# Mutating a nanobody against a CENP-V/GFA domain protein

The target is a CENP-V/GFA domain-containing protein from Sordariomycetes.

Target sequence: MTTEAGSSATYNAGCHCGHITLSVTLSPPLPEHQVLNCNCSICRSAGYLLVYPEENEVEWHDDSRAKCVNYQFNTKKKDQMFCPKCGVSIGIDFRRLKAEDPKRKAYGISVRTFYGIDLDTLKYKKIDGFNQFPPFGDAVRQDAKSVG

Starting nanobody, numbered sequentially along the chain: QVQLQESGGGLVQPGGSLRLSCAASGFLFGYSRMYWVRQAPEKGLEWVSTIGVFYGLTYYKDSVKGRFTVSRDNAKNTLYLQMNSLKPEDAAQYYCAKEVYDSGSRRRGGRGYYYRGQGTQVTVSS

Structure prediction before any mutation:
């Protein structure tokens, strides 16, 4: 049995310079759509405030996914997307994860890139990623003491 | 075949609690966003809550936030809705739902259509 239920909204988003643009569809819309606020090394460094649309809920404009530069660390199976012109972080591409990983068909997109929204009205889930997801391997530890 | 079966409804007094369950089969439950929706007599379907795949993210209609808690047990293929502090306006047939198109292996999202079960009745009366 199928039924029509719930609502969604589509948000235009992009980097500061306009080189990277996209649309993201969220169901439910903001502010009911909870946003992840994680303090792990990459999230704090990139300033991520993440939603997790599936790949068919993201529309990249003007081939913008290909215009992003990808940064990788740890296992190097996640692509941290950013604009090569202005440096703005877009989010995470999970599609290179293993087939058994439930995240593999999704993106993490930072709502900081969404146009026309008030970040202070959003509903956040805080995650202690600093302790739960420390970086390893070739990444600089974010718990290192400051010099000085 | 996607199959969803709700249970746990009943009659409670205002302020009371109920826990709804939804047994799921025929799809990869742990990879799917799952929804609770409800329908009061002579009204349309109303979204209540969603639980996602990532990091325990949950979403609630404003009128139920703080009173309702959605959860899932992926090992048992079961979705739950804990309803506390029930109000007369919460009385409805409750359905669990899954999008027609799943993001796990699908290229396209749903068109606003969902699989649902037969529902379970929640009645709130003094």
């Amino acid at each position: 049995m199928t039924t029509e239920a719930g609502s969604s909204a589509t948000y235009n988003a992009g980097c500061h310079c306009g080189h990277i643009t996209l649309s993201v569809t969220l169901s439910p819309p903001l502010p009911e759509h909870q946003v992840l606020n994680c303090n792990c090394s990459i999230c704090r460094s990139a300033g991520y405030l993440l939603v997790y649309p599936e790949e068919n809920e993201v529309e990249w404009h003007d081939d913008s996914r290909a215009k992003c530069v990808n940064y990788q660390f740890n296992t190097k199976k996640k692509d941290q997307m950013f604009c090569p012109k202005c440096g703005v972080s877009i989010g995470i591409d999970f599609r290179r994860l293993k087939a058994e990983d439930p995240k593999r068909k999704a993106y993490g997109i930072s709502v900081r890139t969404f146009y026309g929204i008030d970040l202070d009205t959003l509903k956040y889930k805080k995650i202690d990623g600093f302790n739960q997801f420390p970086p390893f391997g070739d990444a600089v530890r974010q718990d290192a003491k400051s010099v000085g | 075949q996607v199959q969803l079966q709700e249970s746990g409804g009943g009659l409670v007094q205002p302020g009371g609690s109920l826990r709804l369950s939804c047994a799921a089969s025929g799809f990869l439950f742990g990879y799917s966003r799952m929804y609770w929706v409800r329908q009061a007599p002579e009204k349309g379907l109303e979204w209540v809550s969603t639980i996602g795949v990532f990091y325990g993210l949950t979403y609630y209609k404003d009128s139920v936030k703080g009173r309702f808690t959605v959860s899932r047990d992926n090992a048992k293929n079961t979705l739950y809705l804990q309803m506390n502090s029930l109000k007369p306006e919460d009385a409805a047939q409750y359905y669990c739902a899954k999008e027609v198109y799943d993001s796990g292996s699908r290229r396209r999202g749903g068109r606003g259509y969902y699989y649902r079960g037969q529902g379970t009745q929640v009645t709130v009366s003094s």

Every structure and outcome here is a computed view of the interface, not a laboratory measurement.

## L57T

The predicted verdict on L57T, in CDR2, is that it severely destabilizes binding. In the starting design, which serves as the parent, the leucine lies against target Q34, Y52 and K125. The variant cannot be placed reliably, so we can only infer that threonine is too short and polar to cover this patch. The leucine stays.

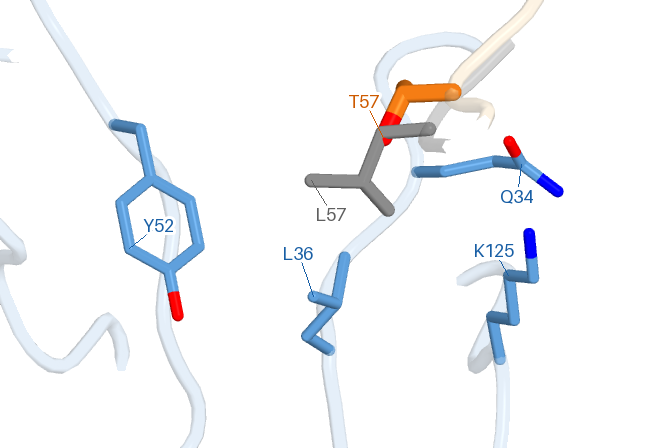
L57T near target Q34, L36, Y52 and K125, with the old side chain gray, the new one orange and target residues blue. In every panel, a dashed line is a polar contact in that particular model; the text counts only contacts that most of the models share.

## F54N, Y59P and Y114P

Set against the parent, the variant with F54N, Y59P and Y114P is predicted to bind far worse, with no dependable pose. In CDR2, F54 meets target Y52, F94, K103 and A106, and Y59 meets target P28, H33 and Q34. In CDR3, Y114 pairs its backbone with that of target T3. Losing the rings or constraining the backbone with proline could each be responsible. None of the mutations is kept.

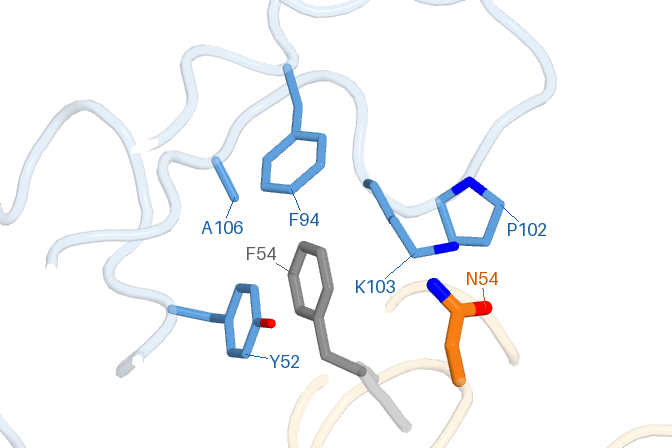
F54N laid onto the parent's pose, with target Y52, F94, K103 and A106.

## Y59H

When Y59H is introduced into the parent, modelled binding improves. Histidine preserves the tyrosine's packing against target P28, H33 and Q34 and adds a hydrogen bond to the Q34 backbone, while binder L57 now reaches target L36. The smaller ring probably lets CDR2 seat more closely. This variant becomes the parent.

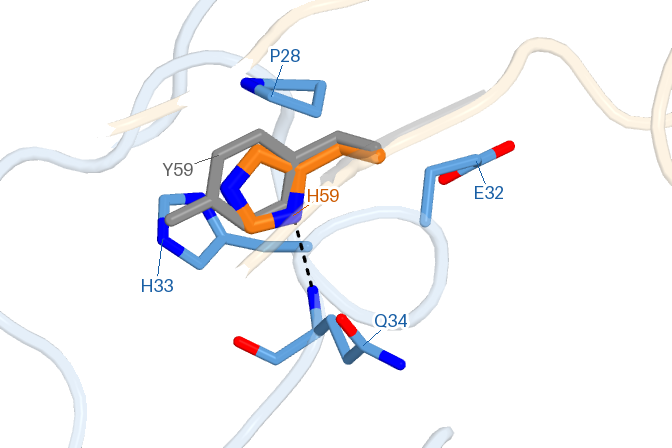
Y59H beside target P28, E32, H33 and Q34.

## R33K

With R33K in CDR1, predicted affinity holds steady. Lysine forms the same salt bridge to target E57 as arginine, suggesting that either positive group will serve. New CDR3 contacts with target T2 and T25 bring no evident benefit, and the parent keeps arginine.

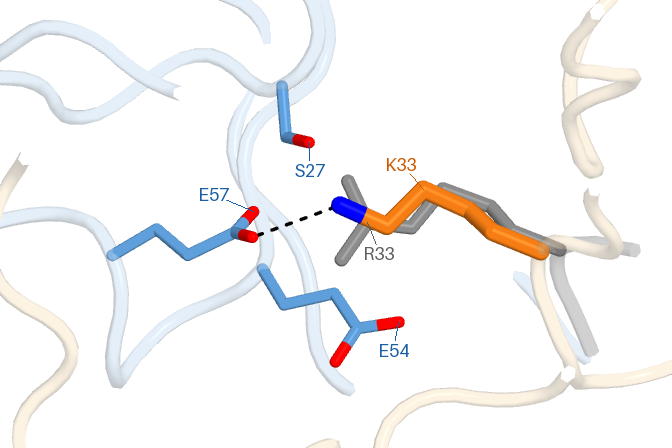
R33K with target S27, E54 and E57.

## Y113F

Y113F, in CDR3, is computed to be neutral for binding. Both rings rest against target E4, so the tyrosine hydroxyl appears dispensable. The parent is unchanged.

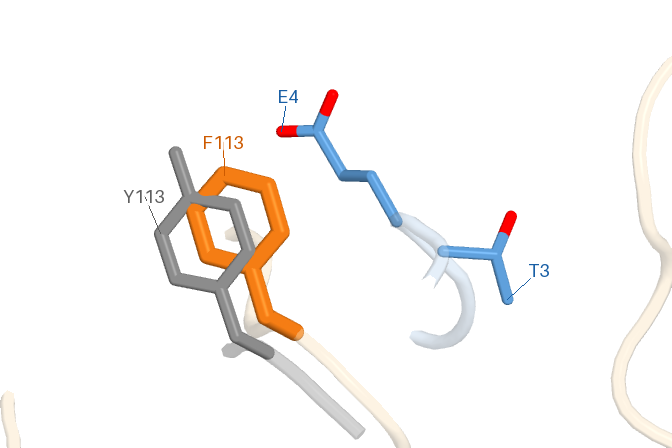
Y113F next to target T3 and E4.

## Y114V

Compared with the parent, the Y114V variant shows inferior predicted binding. Valine retains the backbone hydrogen bond to target T3 and the contact with A5, and adds packing against T3. Elsewhere contacts are both gained and lost, with binder W47, for instance, trading target E32 for G6. The large ring may help position the surrounding interface, and it is retained.

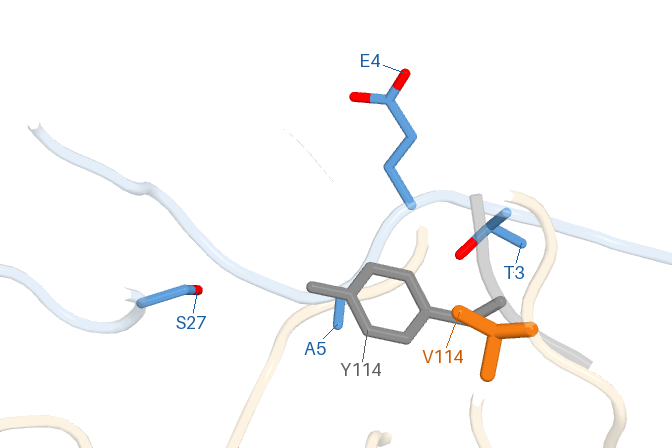
Y114V among target T3, E4, A5 and S27.

## Y114H

When Y114H goes into the parent, modelled binding declines. Histidine gives up the tyrosine's hold on target T3 and A5 and finds no lasting partner. Binder L45 also leaves target T3, and binder R107 loses hydrogen bonds to target T25 and N56. Taken with valine, this suggests that the position needs tyrosine's larger surface, so Y114 stays.

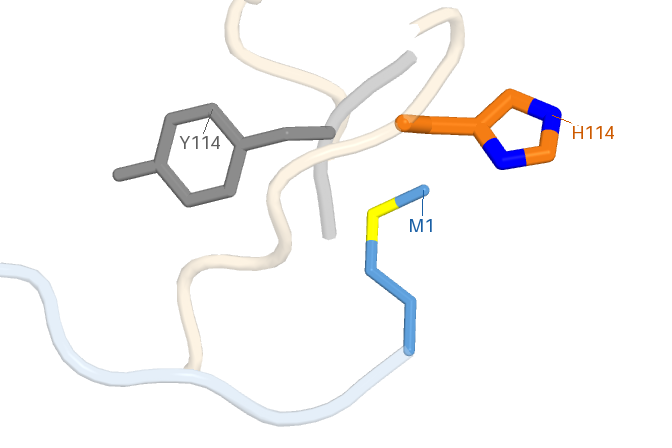
Y114H, with the parent laid onto the new pose and target M1 drawn.

## Y31H

With Y31H in CDR1, predicted affinity rises. Like tyrosine, histidine hydrogen-bonds to the backbone of target E100 and lies against E100 and P102, though it no longer touches D101. A compact polar ring may suit this charged loop, but the contacts do not really explain the gain. The mutation joins Y59H in the parent.

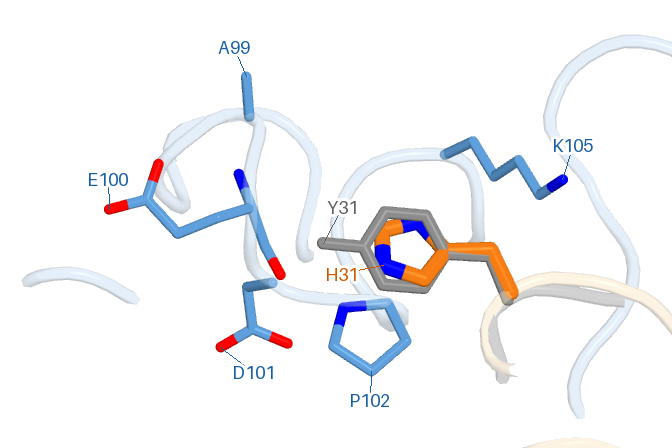
Y31H alongside target E100, D101, P102 and K105.

## R106K

The computed verdict on R106K, in CDR3, is neutral. Arginine only grazes target N56, whereas lysine settles against it and hydrogen-bonds to the backbone of target V58. Ordering and desolvating a flexible side chain may cost as much as the bond returns. The mutation is left behind.

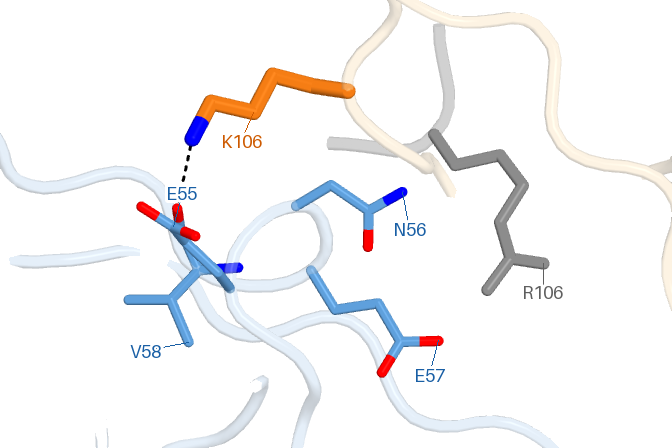
R106K near target E55, N56, E57 and V58.

## R33H, Y55E and Y113K

Against the parent, the variant carrying R33H, Y55E and Y113K is far inferior in predicted binding and has no trustworthy pose. A mostly neutral histidine is unlikely to sustain the salt bridge from binder R33 to target E57. Y55E puts a charge where a CDR2 ring nestles among target L36, Y52, I127 and F133. Either seems a likelier cause than replacing binder Y113, which only brushes target T3, but the effects cannot be separated. All are dropped.

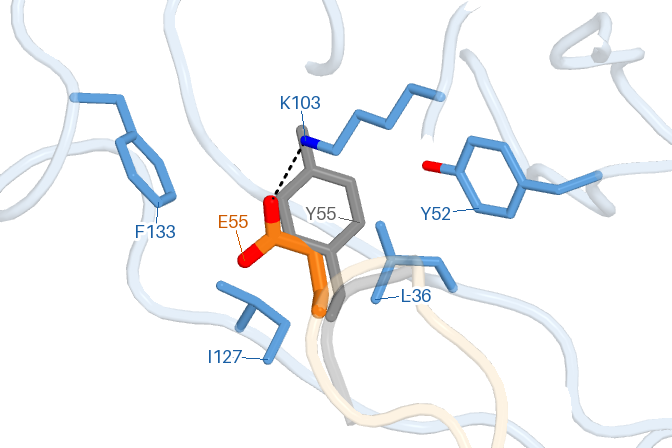
Y55E with target L36, Y52, I127 and F133.

## G56Q, H59N and Y113I

When G56Q, H59N and Y113I are introduced together, predicted binding declines. Glutamine loses the backbone hydrogen bond that the CDR2 glycine makes to target K125. Asparagine still bonds to the backbone of target Q34 but lacks histidine's packing against that residue, and isoleucine loses a marginal contact with target T3. The CDR2 losses are plausible causes, though neither is isolated. The parent stands.

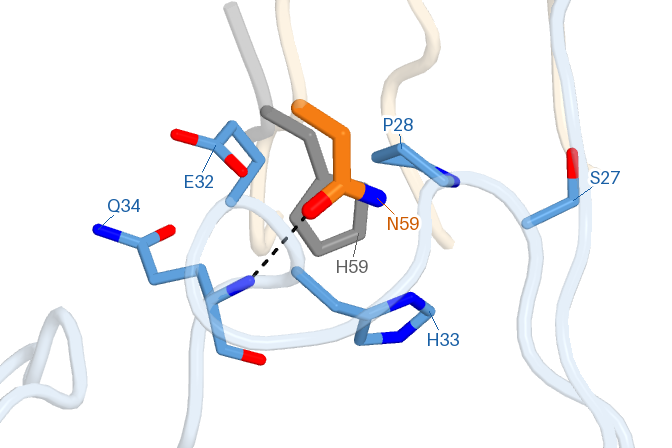
H59N beside target P28, E32, H33 and Q34.

## V100R

With V100R in CDR3, expected affinity stays about level. Valine touches target M1, while arginine has no persistent contact, so this touch on the very end of the chain seems to be worth little. The mutation is not adopted.

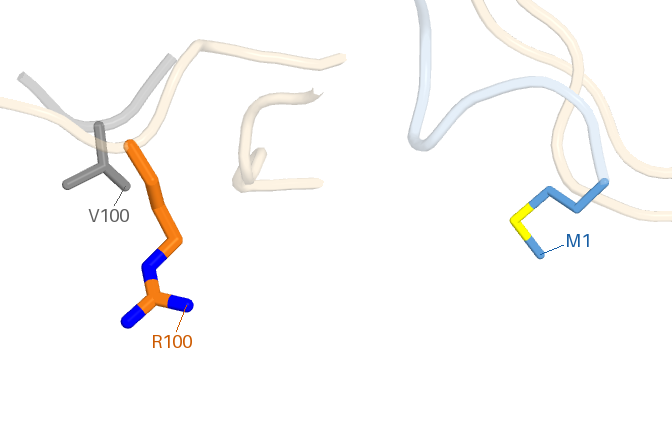
V100R and target M1.

## Y113V

Y113V is predicted to be neutral for binding. Valine exchanges the tyrosine's glancing contact with target T3 for packing against T2. As with phenylalanine, the side chain's identity seems to matter little, and the parent carries on unchanged.

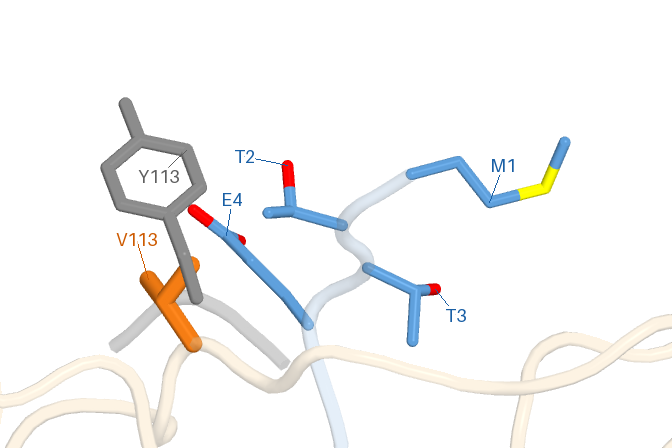
Y113V with target M1, T2, T3 and E4.

## Y55A

Set beside the parent, the Y55A variant is predicted to bind less well. Alanine keeps the backbone hydrogen bond to target K125 and still touches L36, but cannot reach Y52, I127 or F133. That points to the ring's coverage of this hydrophobic patch as the useful feature. Binder Y55 stays.

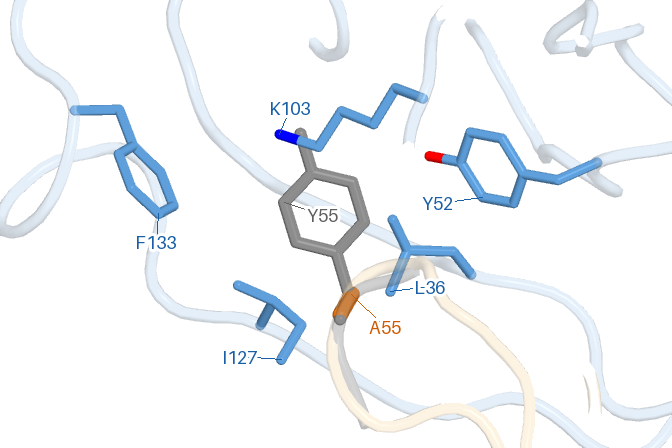
Y55A facing target L36, Y52, I127 and F133.

## V53Y, G109A and Y113E

When V53Y, G109A and Y113E enter the parent, modelled binding improves. In CDR2, valine scarcely reaches target P102, whereas tyrosine lies against E54, P102 and K105 and hydrogen-bonds to E54. Neither new CDR3 residue makes a stable contact, and the glycine's backbone bond to target T10 disappears. Binder F54 also loses target F94, and binder Y55 loses target F133 and its bond to K125. The new tyrosine plausibly outweighs these losses, though it is not tested alone. All three mutations are carried forward.

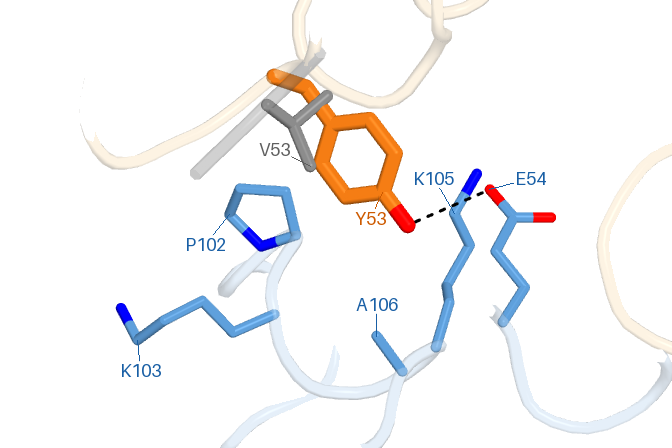
V53Y among target E54, P102, K103 and K105.

## H31D, Y53V and L57M

With H31D, Y53V and L57M introduced, predicted affinity falls. Aspartate gains a salt bridge to target R104 but releases E100. Valine gives up target E54 and K105, and methionine trades target Y52 for V35. Binder F54 and Y55 recover their lost contacts, apparently without compensating. This fits a useful role for binder Y53, although the other mutations could share the cost. The parent is retained.

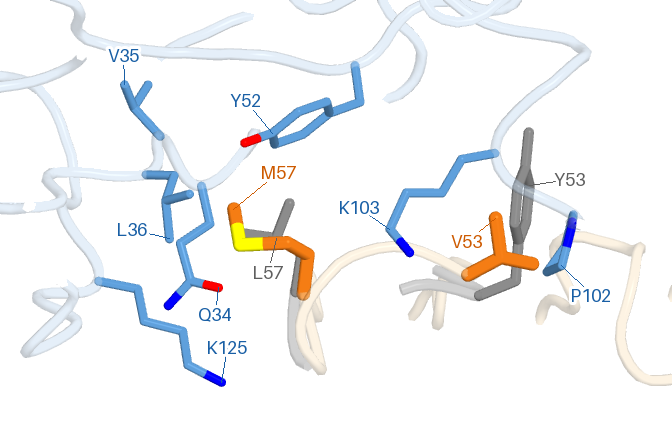
L57M and Y53V with target Q34, V35, Y52, P102 and K125.

## S105G

For S105G, in CDR3, the predicted verdict is neutral. The serine's backbone hydrogen-bonds to target N56, while glycine makes no consistent contact. That bond may be minor, or offset by new packing of binder R33 and R107 against target E54 and E57, respectively. Serine stays.

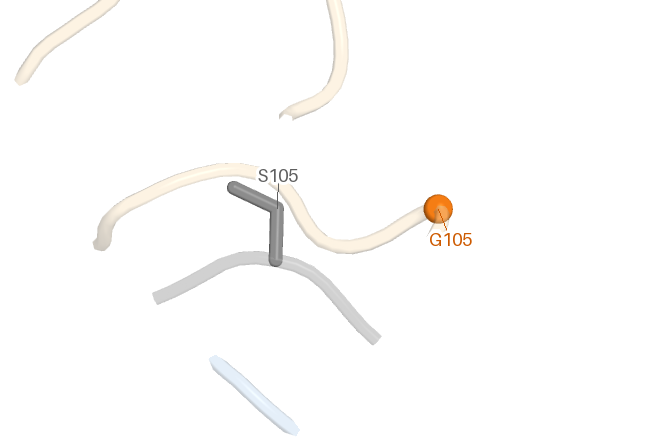
S105G, with the parent laid onto the new pose and no target residue close enough to draw.

## What this target wants from a binder

The best design carries Y31H, V53Y, Y59H, G109A and Y113E. It is predicted to bind far better than the starting nanobody, with a confidently modelled interface.

Final sequence: QVQLQESGGGLVQPGGSLRLSCAASGFLFGHSRMYWVRQAPEKGLEWVSTIGYFYGLTHYKDSVKGRFTVSRDNAKNTLYLQMNSLKPEDAAQYYCAKEVYDSGSRRRAGRGEYYRGQGTQVTVSS

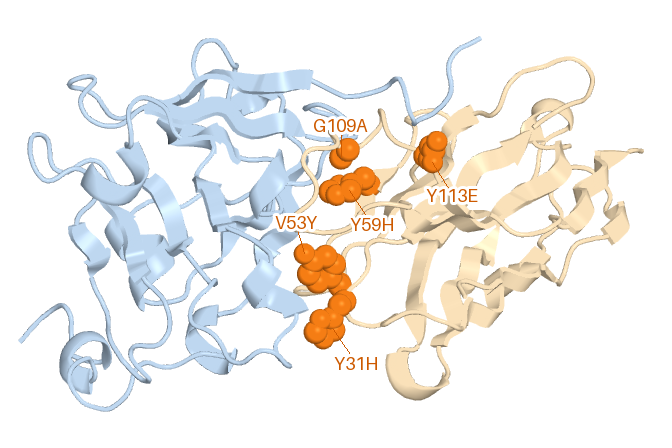
The final complex, with the target pale blue, the binder pale orange and the mutated side chains as orange spheres.

The predictions favor an interface centered on CDR2. Aromatic rings at binder positions 54 and 55 and leucine at 57 cover the surface around target L36 and Y52. Beside them, the preference is for rings that both pack and hydrogen-bond: binder H59 to the target Q34 backbone, binder H31 to the target E100 backbone and, less certainly, binder Y53 to target E54. Arginine or lysine at binder position 33 pairs with target E57, and tyrosine is favored at 114, against the target's N-terminal segment.

The predictions argue against Y55A, L57T and smaller side chains at binder position 114. Charge at 55, loss of charge at 33, asparagine at 54 and prolines at 59 and 114 are also suspect, though seen only in combinations. Binder positions 100, 105, 106 and 113 tolerate the single mutations tried, and an extra contact there does not by itself raise predicted affinity.